# Side-chain replacements in a minibinder against ChpT

The starting design is an 83-residue minibinder that lays three helices and an N-terminal loop against a helical face of its target, the histidine phosphotransferase ChpT C-terminal domain-containing protein from Rhodobacterales.

Target sequence: MDEHKLQFSALVGARICHDLISPIGAINNGMELLSMSGAPQSPEIELIAQSVDAANARIRFFRIAYGATSTEQFLGRSEITSILRDFTKGSRLVLNWHPLEDVTRSEVQLVFLAIQCAEQALPYGGHVEIERLRGRWSLALSGERISLDQDLWDSLAGISEFKPEAYRETIPAHVQFLLLPMHARDLDRTPNYTQSETEVTLLV

Starting design: GRIRPFTPEQIETLKLNLAQDVEGSLPEMREAYRAVERGRRVVREAVRREGPTPEREELLEELAVLRDLFRELVEDLEEKARQ

Predicted starting complex, target first:
């Protein structure tokens, strides 16, 4: 395996592991609190079920966002919206998927990575309106407080190839900012964004 | 919903990533494995005391899939730590 691919795979794997630990760790923390309140019953089982559901939702999302891509395989709206709904369950982020048509797996991957970029800018929640316009994707981010990291978002237009220096500077929580422009370039596109007083629009 | 396991390619990607920092990764994966096992034990005890339900049997199956995932990752890391 070439060195750049190995470093890239490591960063992706770290992101996946990091995001799975939280819902799984809730089993231990919640079980400790519940066991002090009485005998294990429905509340403990419910906590375990919720933690497993959260982990499953993340696994389903990651199979698309970080998985193999295809321009010949399609996903339907009901599957896409099911994944997104489960992915944001219990969060303050609302994702509205507007396209009605089936979408290739490569295009869905691109949008899922863009959603992860949007998450970074909306740590206090908000709304993301997802539309397909003439073969491009428009994600319109809005919320009471947008916390956009200018350096990360500006890098979306500048990253054309993975470099060892970029890998060393990128933490797992920001891997989407490397992956999105790389996959967009494979589809002959360059992400860009615009920002107004109340909205950020990501075009991919 | 029902757990869908990672593909073999994704499992290998996870292993390669974790191997970049065995010392940092191993404690985290062990903790995830232990948390899943604790959850499995709690649900199994509820089944023993109160009997099975379709929901509890499904939850046990889902927990077993997660246990197998984290066990595989822990075992790979432990082997690499011995090298």
């Amino acid at each position: 395996m070439d060195e750049h691919k190995l470093q890239f795979s490591a960063l992706v794997g770290a992101r996946i592991c990091h995001d799975l630990i939280s819902p799984i760790g809730a089993i231990n923390n919640g079980m400790e609190l519940l066991s002090m309140s009485g005998a294990p019953q429905s509340p403990e089982i419910e906590l375990i079920a919720q933690s497993v559901d959260a982990a499953n939702a993340r696994i389903r999302f990651f199979r698309i966002a970080y998985g193999a891509t295809s321009t010949e395989q399609f996903l339907g709206r009901s599957e896409i919206t099911s994944i997104l709904r489960d992915f944001t369950k219990g969060s303050r982020l609302v994702l509205n998927w507007h396209p009605l048509e089936d979408v290739t797996r490569s295009e869905v991957q691109l949008v899922f990575l863009a959603i992860q970029c949007a998450e970074q800018a909306l740590p206090y929640g908000g709304h993301v309106e997802i539309e397909r316009l003439r073969g491009r994707w428009s994600l319109a981010l809005s919320g009471e407080r947008i916390s956009l990291d200018q350096d990360l978002w500006d890098s979306l237009a500048g990253i054309s190839e993975f470099k060892p220096e970029a890998y060393r500077e990128t933490i797992p929580a920001h891997v989407q900012f490397l992956l999105l422009p790389m996959h967009a370039r494979d589809l002959d596109r360059t992400p860009n964004y615009t920002q107004s007083e109340t909205e950020v629009t990501l075009l991919v | 919903g029902r757990i869908r396991p990672f593909t073999p390619e994704q499992i290998e990607t996870l292993k390669l990533n974790l191997a970049q920092d065995v010392e940092g990764s191993l404690p985290e994966m062990r903790e995830a494995y232990r948390a899943v096992e604790r959850g499995r034990r709690v649900v199994r005890e509820a089944v023993r005391r109160e009997g099975p339900t379709p929901e509890r049997e499904e939850l046990l199956e889902e927990l077993a899939v997660l246990r197998d995932l984290f066990r595989e990752l822990v075992e790979d890391l432990e082997e690499k730590a011995r090298q």

The binder's loop hydrogen-bonds through its backbone to target N56 and R63, while helix 1 runs along the target from S9 to C17. Helices 2 and 3 cover a largely hydrophobic surface that includes target I21, I24, M31, I45, I48 and V52. All structures and changes in binding here come from computation, not measurement. Each mutant is made from the best design so far and compared with it.

## P5W

Binder P5 sits in the loop, where its backbone hydrogen-bonds to target R63. With tryptophan here, the predicted effect is strongly negative. The mutant has no reliable pose, so its contacts are unknown. Proline may hold the backbone in a useful shape, or the indole may be too bulky.

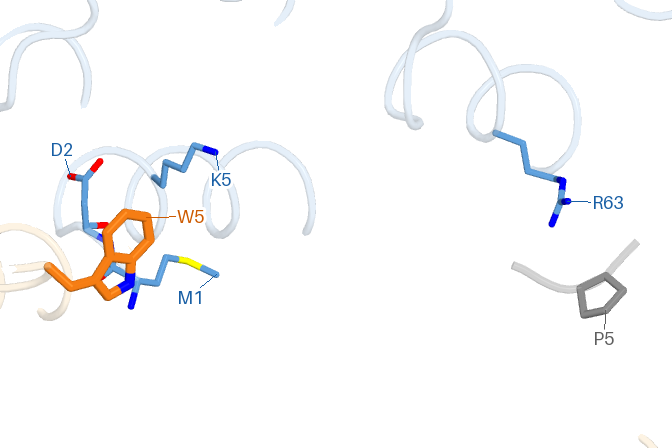
P5W overlaid on the earlier pose near target M1, D2, K5 and R63, with the old side chain gray, the new one orange and target residues blue. In every panel, a dashed line is a polar contact in that particular model; a bond that most other predictions lack is treated as absent in the text.

## R49E

In binder helix 2, R49 donates a hydrogen bond to the backbone of target P40. Glutamate is expected to reduce affinity. The complex cannot be modelled with confidence, but one possible cause is the added negative charge near a stretch of target that includes E44.

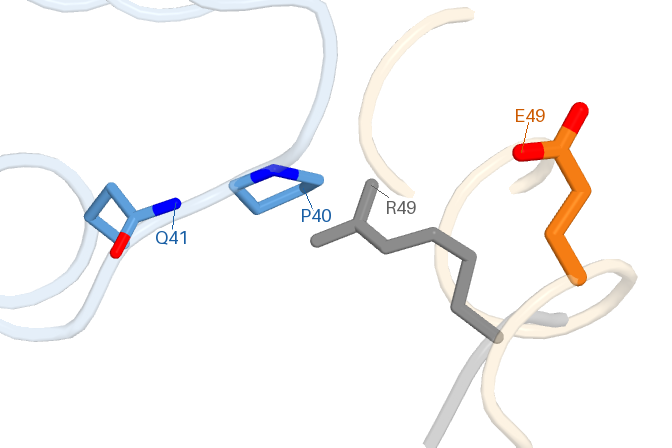
R49E beside target P40 and Q41.

## R38I

Binder R38, also in helix 2, only grazes target N28 and M31. The isoleucine mutant is far inferior by the score, and its placement is uncertain. Such light contacts do not explain the loss, though a branched hydrophobic residue may suit this partly polar edge poorly.

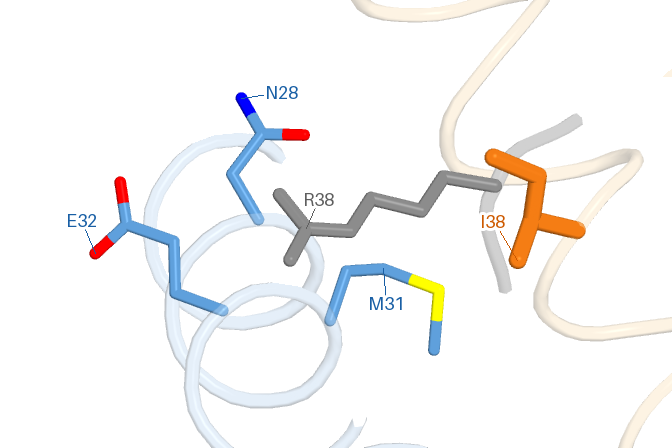
R38I with target N28, M31 and E32.

## A32Y

The methyl group of A32 in binder helix 2 lies just within reach of target I24. Tyrosine is expected to reduce affinity sharply. No dependable pose emerges, and the ring is perhaps hard to accommodate between the helices.

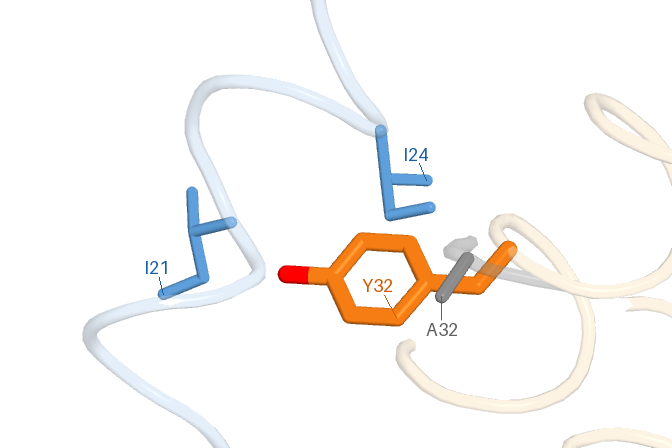
A32Y next to target I21 and I24.

## N17Q

Binder N17, in helix 1, rests against target A10, G13 and A14. Lengthening it to glutamine has a negative predicted effect. The new contacts cannot be assigned, but these small target residues probably let the helices approach closely, leaving little room for another methylene. The starting design remains the best design so far.

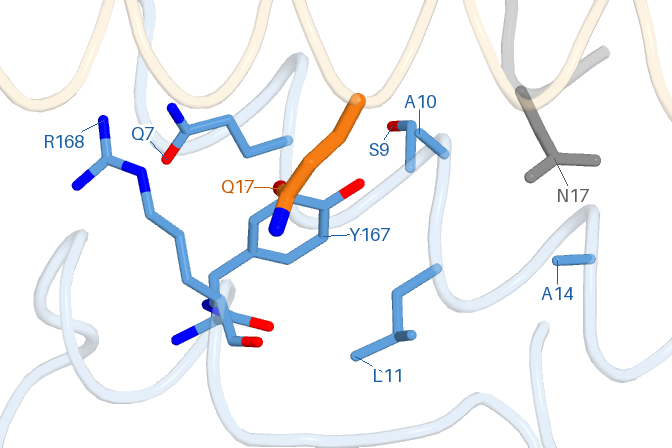
N17Q overlaid on the earlier pose, among target residues including S9, A10, L11 and A14.

## R4E/Q10E

Binder R4, in the loop, lightly contacts target I59 and R63, while Q10 in helix 1 brushes target F62, R63 and Y66. Together, the two glutamates are expected to enhance affinity greatly, and both are carried forward.

E10 forms a salt bridge with target R63, and the backbone of E4 hydrogen-bonds to the same arginine. Binder R49 loses its bond to target P40. Better charge complementarity around R63 is the likely reason for the gain, although neither replacement can be credited alone.

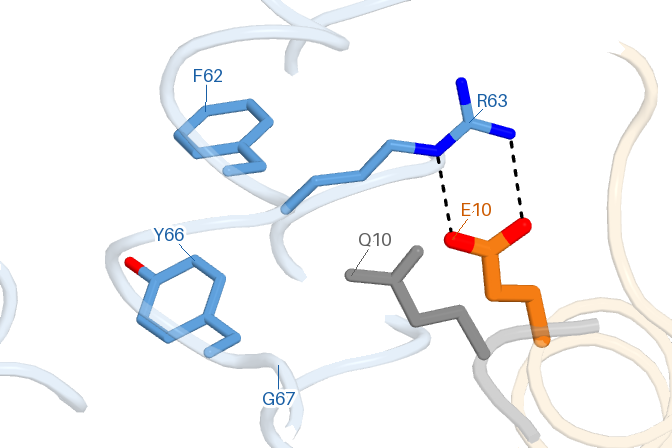
Q10E with target F62, R63, Y66 and G67.

## E4Q/A32Y

Binder E4 makes a backbone hydrogen bond to target R63, and A32 has only marginal contact with target I24. This double mutant is inferior by the score and is set aside.

Q4 keeps the backbone bond. Y32 packs against target I21 and I24, while binder E28 loses its contact with I21. Since tyrosine also fared badly alone, it may be disturbing neighbouring packing, but removing the charge at position 4 could contribute.

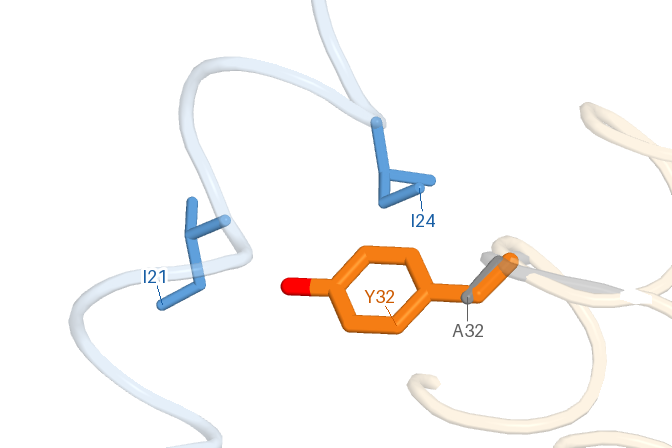
A32Y in the double mutant, with target I21 and I24.

## L18S

In binder helix 1, L18 leans on target C17. The predicted effect of serine is positive, making this the best design so far.

S18 has no persistent target contact. Elsewhere, binder L16 gains target S9, L66 gains V52, M29 moves from I21 to C17, and N17 loses A10. Removing bulk may let the surrounding side chains settle more favorably.

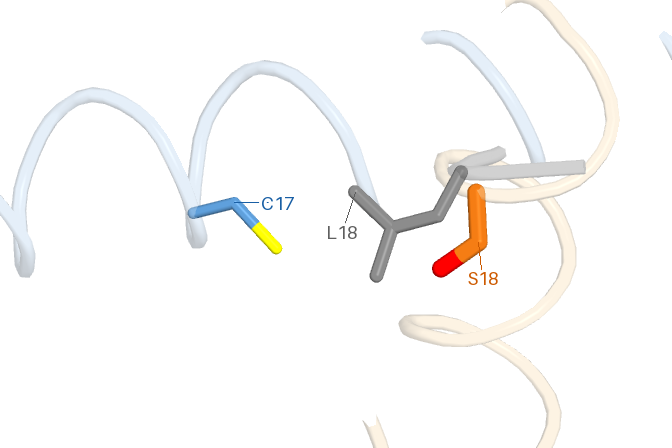
L18S beside target C17.

## N17G

Binder N17 now packs against target G13 and A14. Removing its side chain is expected to enhance affinity, and the glycine is kept.

G17 only skims target A10, G13 and A14. Binder M29 returns from target C17 to I21, while L16 loses S9 and E28 loses I21. Glycine usually costs helix stability, so the gain suggests that space is tight here, in keeping with the glutamine result.

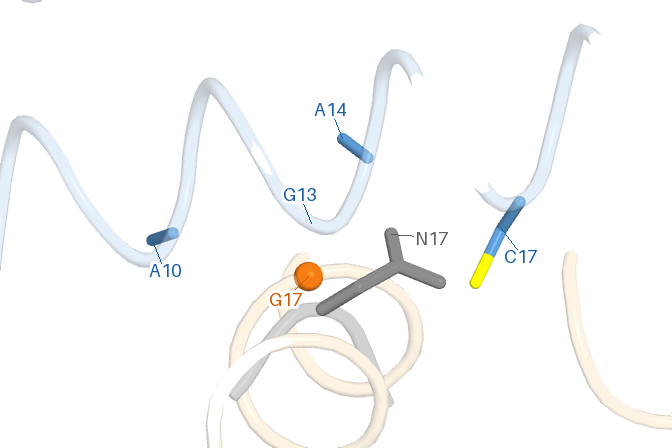
N17G facing target A10, G13, A14 and C17.

## L14V

Binder L14 reaches from helix 1 to target I16 and C17. By the score, valine is far inferior. The mutant cannot be placed confidently. Shorter and branched close to the backbone, valine probably cannot fill the space that leucine occupies, and it is also less suited to a helix.

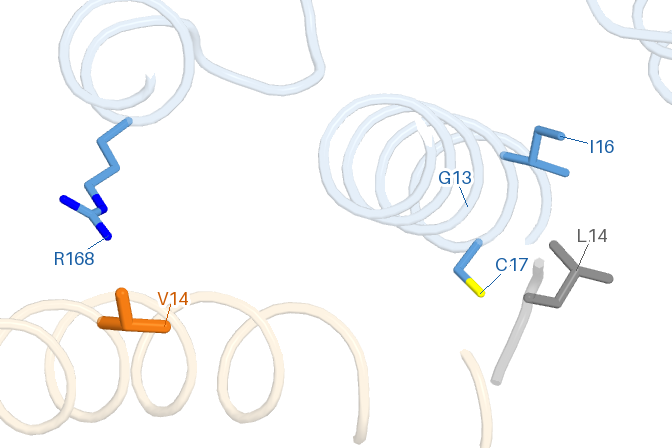
L14V overlaid on the earlier pose, with target G13, I16, C17 and R168.

## G17A

Binder G17 makes only faint contact with target A10, G13 and A14. Adding a methyl group has a negative predicted effect, so glycine stays.

A17 packs against those same residues, and binder A35 gains target I24, but T13 loses target V12. Even a methyl may prop helix 1 away from the target: fuller contact at one position need not improve the whole interface.

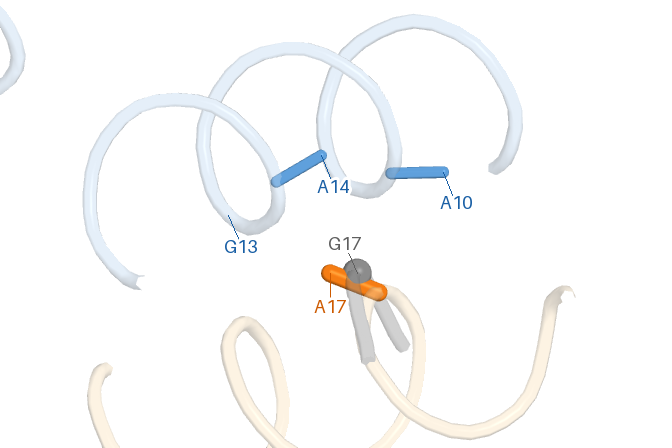
G17A opposite target A10, G13 and A14.

## A35G

In binder helix 2, A35 sits loosely by target I24, I27, N28 and M31. Glycine leaves predicted affinity about the same and is not adopted. G35 still grazes I27 and N28, and binder M29 picks up target C17. The alanine methyl seems to contribute little overall.

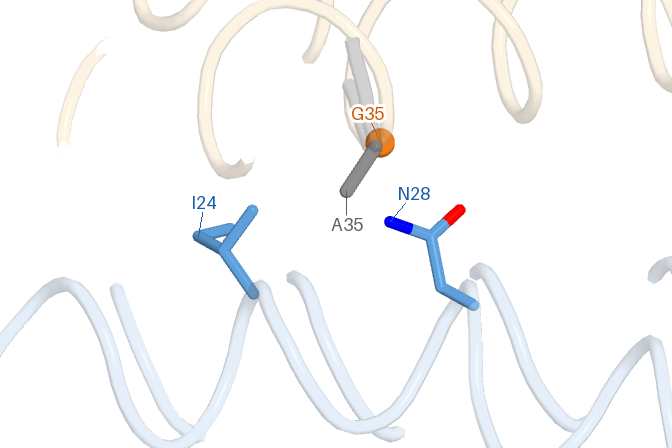
A35G near target I24 and N28.

## I3F/G17A

Binder I3, in the loop, lies against target N56, while G17 skims target A10, G13 and A14. The predicted effect of this pair is strongly negative.

The pose shifts, and neither F3 nor A17 holds a steady contact. Binder T13, Q20 and V43 lose target V12, A10 and I48 respectively, while M29 gains C17 and V42 gains P40. Alanine was already unfavorable alone, and the larger drop suggests that phenylalanine adds to the disruption.

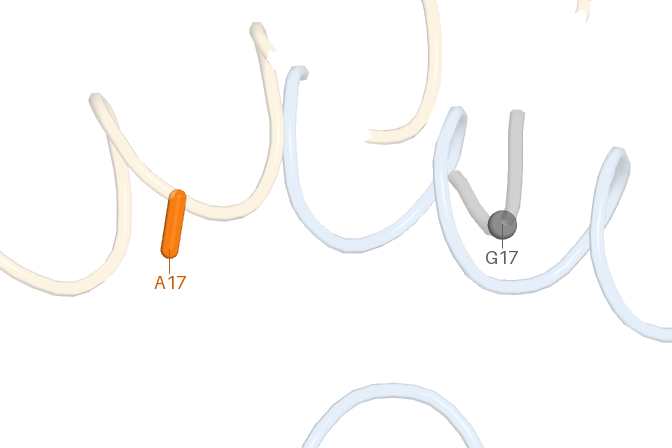
G17A in the double mutant, with the old binder overlaid on the new pose and no target residue near enough to draw.

## R56N

Binder R56, in helix 3, just reaches target S42. Asparagine is neither superior nor inferior by the score, so arginine stays. The new side chain brushes target I45, and binder V42 loses target M31. This position is probably peripheral to the interface.

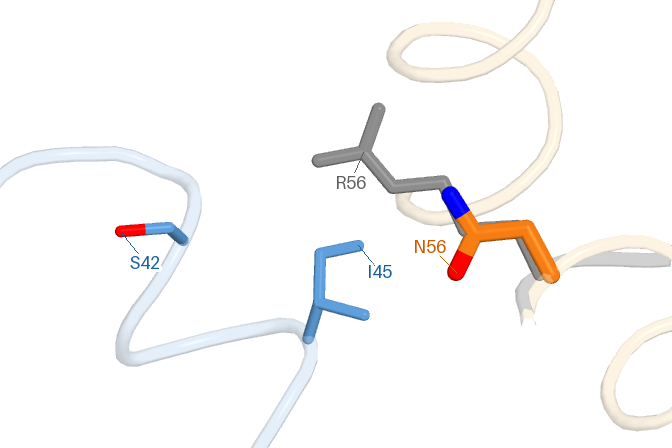
R56N with target S42 and I45.

## E45H

Binder E45, in helix 2, has a glancing contact with target Q41. The predicted effect of histidine is roughly neutral, and it is not carried forward. H45 makes no lasting target contact, which suggests that the interface depends little on this side chain.

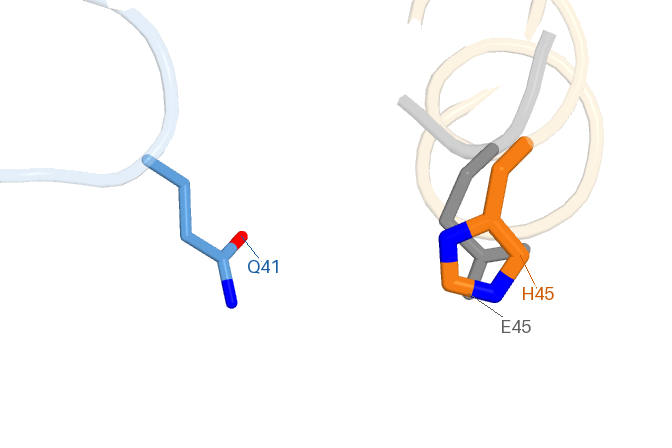
E45H near target Q41.

## The final design and what the target wants

The best design overall is R4E/Q10E/N17G/L18S. It is far superior to the start by the score, and its interface is modelled with confidence.

Final sequence: GRIEPFTPEEIETLKLGSAQDVEGSLPEMREAYRAVERGRRVVREAVRREGPTPEREELLEELAVLRDLFRELVEDLEEKARQ

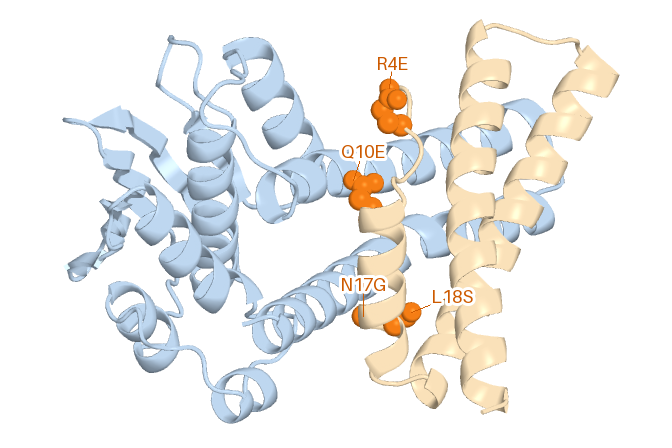
The final complex, with the target pale blue, the binder pale orange and side chains that differ from the start shown as orange spheres.

The predictions favor an acidic neighbourhood for target R63, with binder E10 supplying a salt bridge and the backbone of E4 and P5 supplying hydrogen bonds. On binder helix 1, they favor leucine at 14 against target I16 and C17, glycine at 17 opposite target A10, G13 and A14, and serine over leucine at 18.

Hydrophobic side chains carry much of the remaining modelled interface, although these positions were not varied. Binder M29, V36 and F70 cover target I21 and I24, while binder V42, V43, A46, L59, L63 and L66 cover the patch around target I45, I48 and V52.

In the binder, the predictions disfavor tryptophan at 5, tyrosine at 32 and probably phenylalanine at 3, as well as valine at 14 and added bulk at 17. They also prefer arginine to isoleucine at 38 and to glutamate at 49. Binder positions 35, 45 and 56 appear indifferent to the replacements tried.